# Substitutions in a nanobody against a DUF86 domain-containing protein

The target is a DUF86 domain-containing protein from unclassified Betaproteobacteria.

Target sequence: MVDRDVVLRKSEAIEHHTSRLRDKMPVQAAALEANESLLNDVCFDLLQAVQACIDLAVHACTHEALGVPSSPSTAFALLANHGVIEAPLADRLSRAAGLRNIIVHRYTDLAASKLADAINAGLTDLDDFAAALRARAGTRHAQ

Starting nanobody, numbered sequentially along the chain: QVQLQESGGGLVQPGGSLRLSCAASGTHSGFLSAGWYRQAPGKERELVASISFGDKIKYAESVEGRFTISRDNVKNTLYLQMNSLKPEDTAMYYCRDELIDSWGQGTQVTVSS

All structures and binding effects described here are computed predictions, not laboratory measurements.

Candidate 1. For L32V+L99E, the predicted effect is strongly negative. In the starting binder, Leu32 in CDR1 rests on target Arg95, Gly98 and Leu99. The binder's own Leu99, in CDR3, lies against target Leu99, Ile102, Leu110 and Lys114 and shares a backbone hydrogen bond with Ala111. The candidate has no reliable pose, perhaps because this design depends heavily on those leucines for hydrophobic contact.

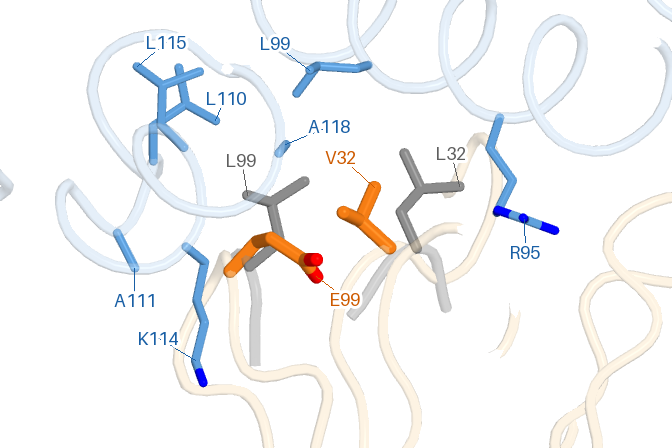
L32V+L99E on the earlier pose, with old side chains gray, new ones orange, and target residues including Arg95, Leu99 and Lys114 blue. These views use one predicted model apiece and draw its polar contacts as dashes; a bond that most other predictions lack is treated as absent in the text.

Candidate 2. F53E has a strongly negative predicted effect. Binder Phe53, in CDR2, nestles among target Arg95, Ala96, Leu99 and Ala118, while the glutamate version cannot be placed with confidence. This largely nonpolar patch probably suits a ring better than a carboxylate, which is costly to remove from water.

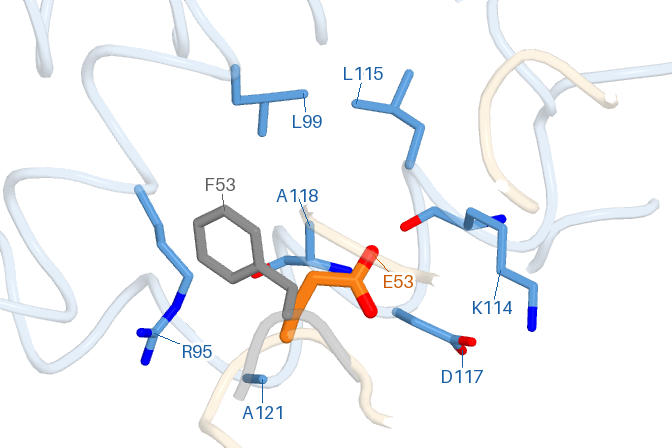
F53E on the earlier pose, near target Arg95, Leu99 and Ala118.

Candidate 3. With H28E+S33F, the predicted effect is positive, and this becomes the working design. In CDR1, His28 only grazes the target, whereas Glu28 hydrogen-bonds to target Asn101 and His105. Phe33 keeps the serine's contact with target Lys114 and extends to Asp117. These gains appear to outweigh losing binder Thr27's hydrogen bond to target Arg106 and binder Glu98's salt bridge to target Lys114, though neither substitution can be credited alone.

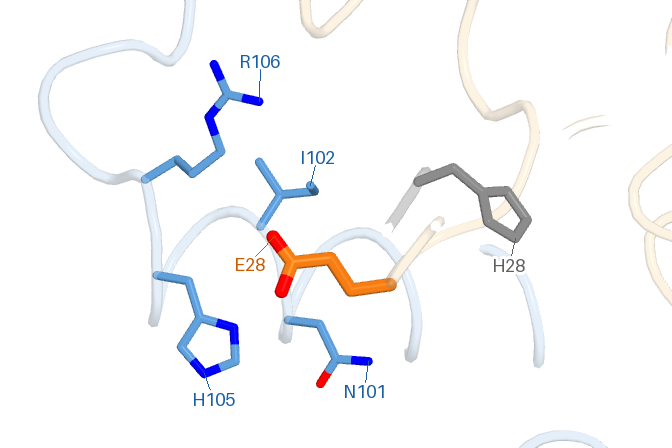
H28E on the new pose, beside target Asn101, His105 and Arg106.

Candidate 4. The predicted effect of E28F+G54S is negative. Binder Phe28 still touches target His105 but lacks the glutamate's hydrogen bonds, and neighboring Ser29 loses its packing against target Gly98 and Ile102. In CDR2, Ser54 adds hydrogen bonding to target Asp117. The cost could lie in a loosened CDR1, the loss of a flexible glycine, or both.

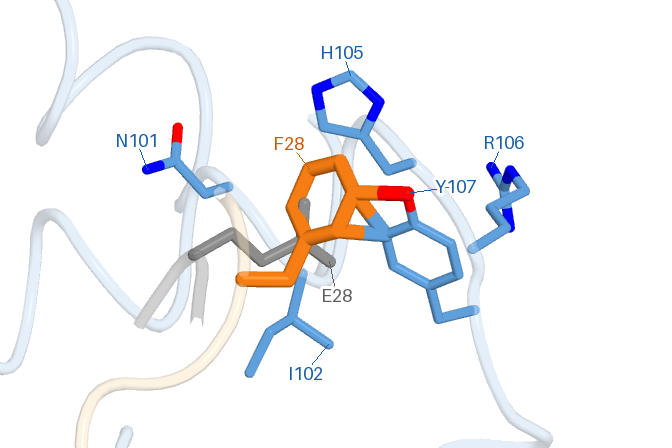
E28F beside target Asn101, Ile102 and His105.

Candidate 5. F33P+D55S gives a strongly negative predicted effect. The binder adopts a different pose, without Phe33's packing against target Lys114 and Asp117 or the salt bridge from CDR2's Asp55 to target Arg95. Pro33 merely brushes target Phe44, and Ser55 finds no lasting partner. Removing a ring and a charge together may leave too little to hold the earlier orientation.

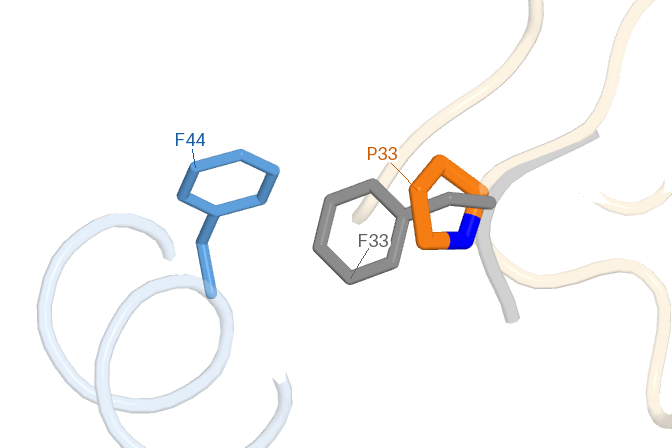
F33P on the new pose, near target Phe44.

Candidate 6. For E28H+S52K, the prediction is strongly negative, and no dependable pose emerges. Restoring histidine removes the glutamate that bonds to target His105, while lysine puts a long, charged chain where binder Ser52 lightly touches target Asp117. Crowding in CDR2 is plausible despite the opposite charge nearby, but the pair does not isolate it.

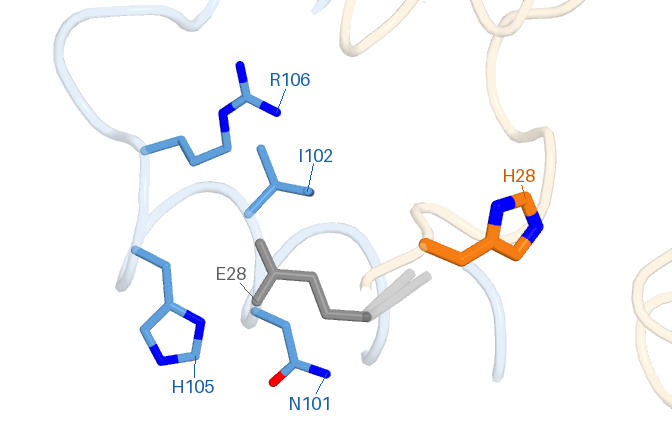
E28H on the earlier pose, near target Asn101 and His105.

Candidate 7. F31E+L99F comes out strongly negative in prediction. Binder Phe31, in CDR1, hardly reaches target Arg95, while binder Leu99 fits against target Ile102, Leu110 and Lys114. The new pose is too uncertain to interpret. A rigid ring may fit poorly at position 99, or Phe31 may help shape its own loop.

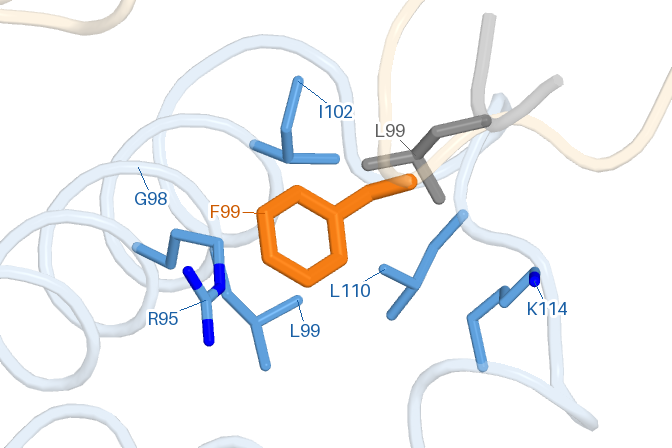
L99F among target Ile102, Leu110 and Lys114.

Candidate 8. F53Y has a positive predicted effect and joins the working design. The binder's ring stays against target Arg95, Leu99 and Ala118, and the tyrosine adds a hydrogen bond to the target backbone at Ala96. Framework Asn73 also gains contacts with target Asp91 and Ser94. Unlike glutamate, tyrosine seems to offer a polar group without sacrificing aromatic packing.

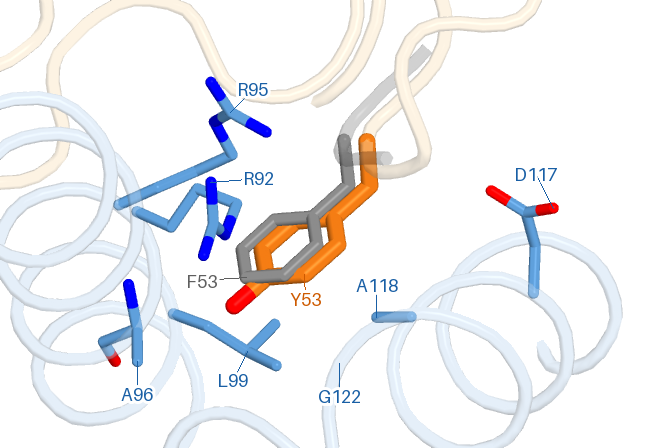
F53Y among target Arg95, Ala96, Leu99 and Ala118.

Candidate 9. With S52G+E98R, the predicted effect is negative. Binder position 52 loses its faint contact with target Asp117, and position 98, in CDR3, remains only marginally in touch with target Lys114. Arginine might be repelled by that lysine, but the contacts do not really explain the result.

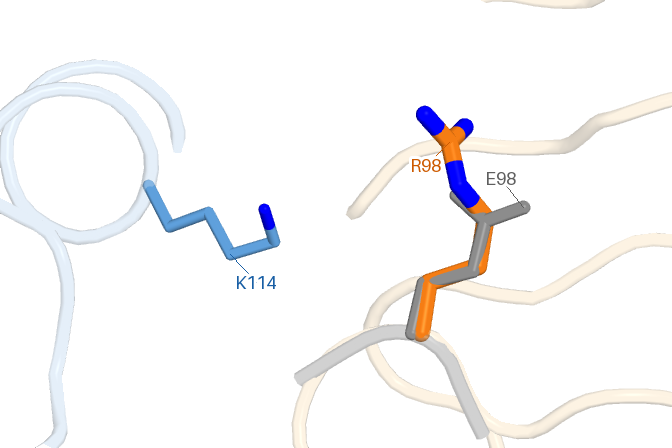
E98R near target Lys114.

Candidate 10. F33D+E98Y produces a strongly negative predicted effect. Binder Asp33 forms a salt bridge with target Lys114 but also sits near the like charge of target Asp117, and binder Tyr98 makes almost no contact. Repulsion and the loss of the Phe33 ring may cost more than the salt bridge returns.

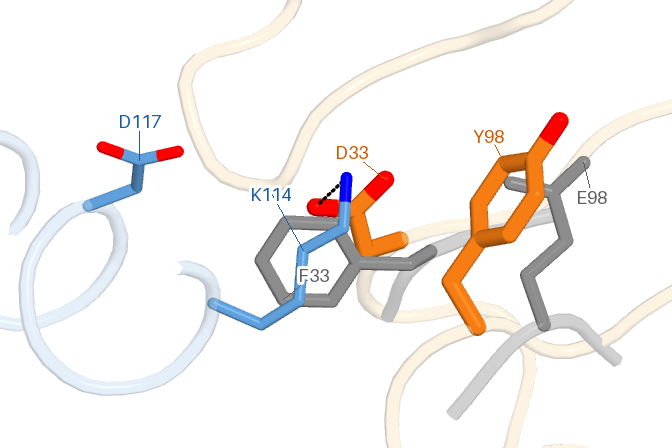
F33D+E98Y beside target Lys114 and Asp117.

Candidate 11. L32V+L99E is tried again, now with a positive predicted effect, and both substitutions enter the working design. Binder Val32 keeps the leucine's partners and adds target Ile102. Binder Glu99 gives up target Leu110 but still touches Ile102, forms a salt bridge with Lys114 and makes a backbone hydrogen bond with Arg106. Binder Tyr53 trades its hydrogen bond to target Ala96 for packing. The only differences from candidate 1 are Glu28, Phe33 and Tyr53, which presumably anchor the binder well enough to support this exchange.

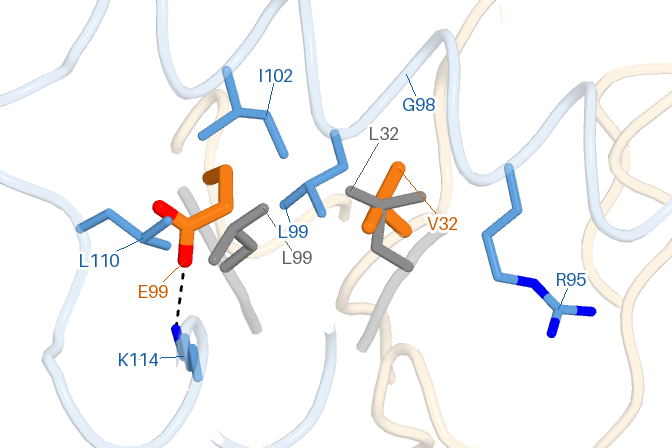
L32V+L99E among target Arg95, Leu99, Ile102 and Lys114.

Candidate 12. The predicted effect of V32T+G54A is negative. Binder Thr32, similar to valine in shape but more polar, retains target Leu99 and Ile102 while losing Arg95 and Gly98. With alanine in CDR2, binder positions 53 and 54 both lose backbone hydrogen bonds to target Asp117. Either change could be responsible.

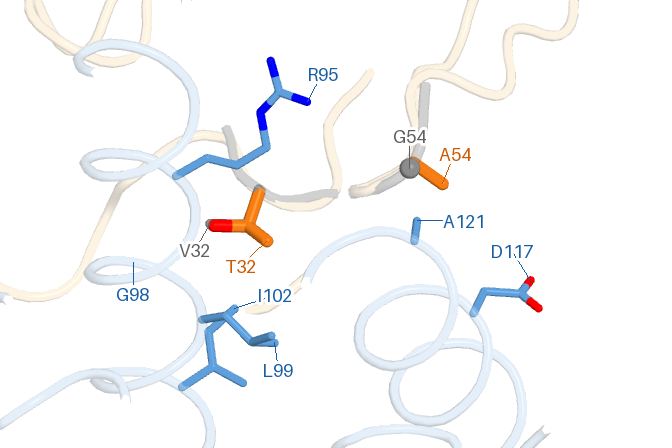
V32T+G54A with target Arg95, Gly98, Ile102 and Asp117.

Candidate 13. G54Y alone has a strongly negative predicted effect. Binder Tyr54 spreads over target Asp117, Ala118, Ala121 and Gly122 and hydrogen-bonds to the backbone there. However, the hydrogen bonds from binder positions 52, 53 and 54 to target Asp117 disappear. Glycine probably permits a loop shape that side chains disturb, which also fits the serine and alanine candidates.

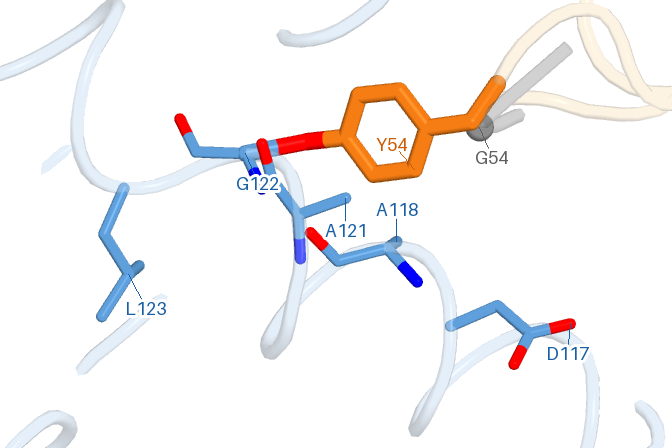
G54Y against target Asp117, Ala118, Ala121 and Gly122.

Candidate 14. For F33E+E99L, the predicted effect is strongly negative. The pose shifts, and binder Leu99 recovers hydrophobic packing and its backbone bond to target Ala111 at the expense of the Lys114 salt bridge. Binder Glu33 loses the contacts that Phe33 now makes with target Leu99 and Ile102, and lies close to Asp117. As in candidate 10, an acid at position 33 is suspect, though neither candidate tests it alone.

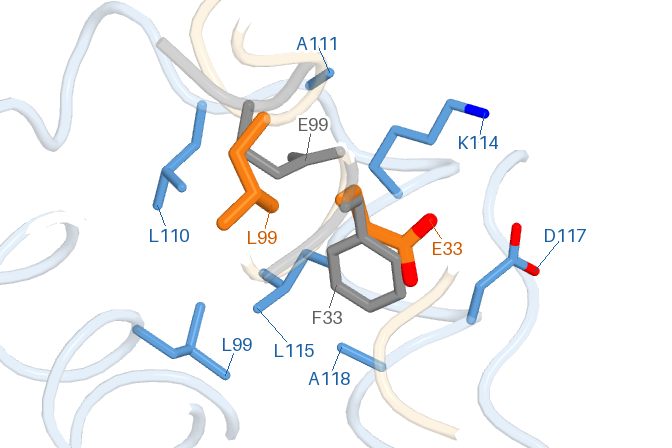
F33E+E99L on the new pose, near target Leu99, Ala111, Lys114 and Asp117.

Candidate 15. K56R is essentially neutral in prediction and is not carried forward. In CDR2, either lysine or arginine forms a salt bridge with target Asp117. Arginine's extra packing seems to add little once the charge is paired.

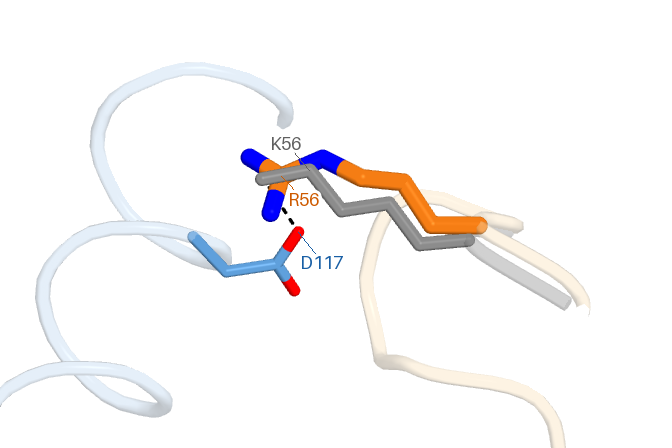
K56R beside target Asp117.

Candidate 16. V32N+E99P yields a strongly negative predicted effect, with no trustworthy pose. Asparagine brings a polar amide to where binder Val32 meets target Leu99 and Ile102. Proline removes the charge paired with target Lys114 and restricts the CDR3 backbone. Both could contribute.

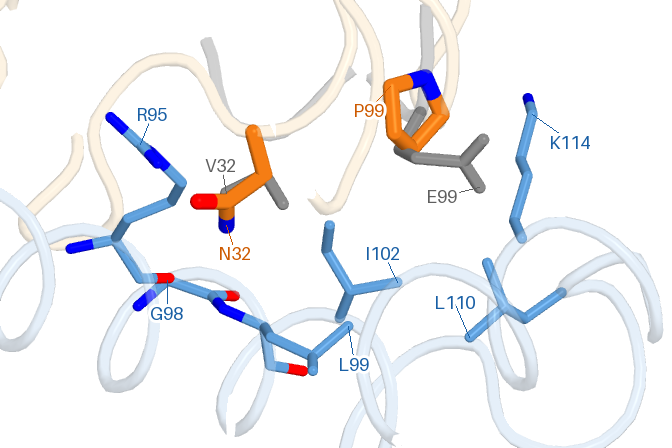
V32N+E99P on the earlier pose, near target Leu99, Ile102 and Lys114.

The best design overall is candidate 11, which carries H28E+L32V+S33F+F53Y+L99E. Its predicted effect relative to the start is strongly positive, and its interface is modelled with confidence.

Final sequence: QVQLQESGGGLVQPGGSLRLSCAASGTESGFVFAGWYRQAPGKERELVASISYGDKIKYAESVEGRFTISRDNVKNTLYLQMNSLKPEDTAMYYCRDEEIDSWGQGTQVTVSS

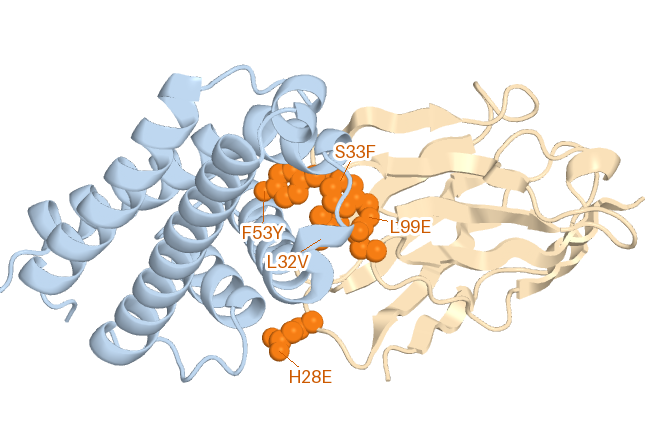
The final complex, with the target pale blue, the binder pale orange and the substituted side chains as orange spheres.

The predictions favor a binder that covers the target's helical surface around Arg95, Leu99, Ile102 and Ala118 with a nonpolar side chain at position 32 and aromatic rings at 33 and 53, preferably tyrosine at 53. Around this core they favor complementary charges: binder Asp55 with target Arg95, lysine or arginine at binder position 56 with target Asp117, and binder Glu98 and Glu99 with target Lys114. Glu99 is favored together with Val32, and only in the design already carrying Glu28, Phe33 and Tyr53.

Hydrogen bonds complete the modelled interface, from binder Glu28 to target Ser71, binder Ser29 to target Asn101, framework Asn73 to target Asp91 and Arg95, and binder Ser52, Tyr53 and Gly54 to target Asp117. The predictions argue against glutamate at binder position 53 and bulk at 54. Paired substitutions also suggest avoiding acids or proline at 33, polar residues at 32, and phenylalanine or proline at 99.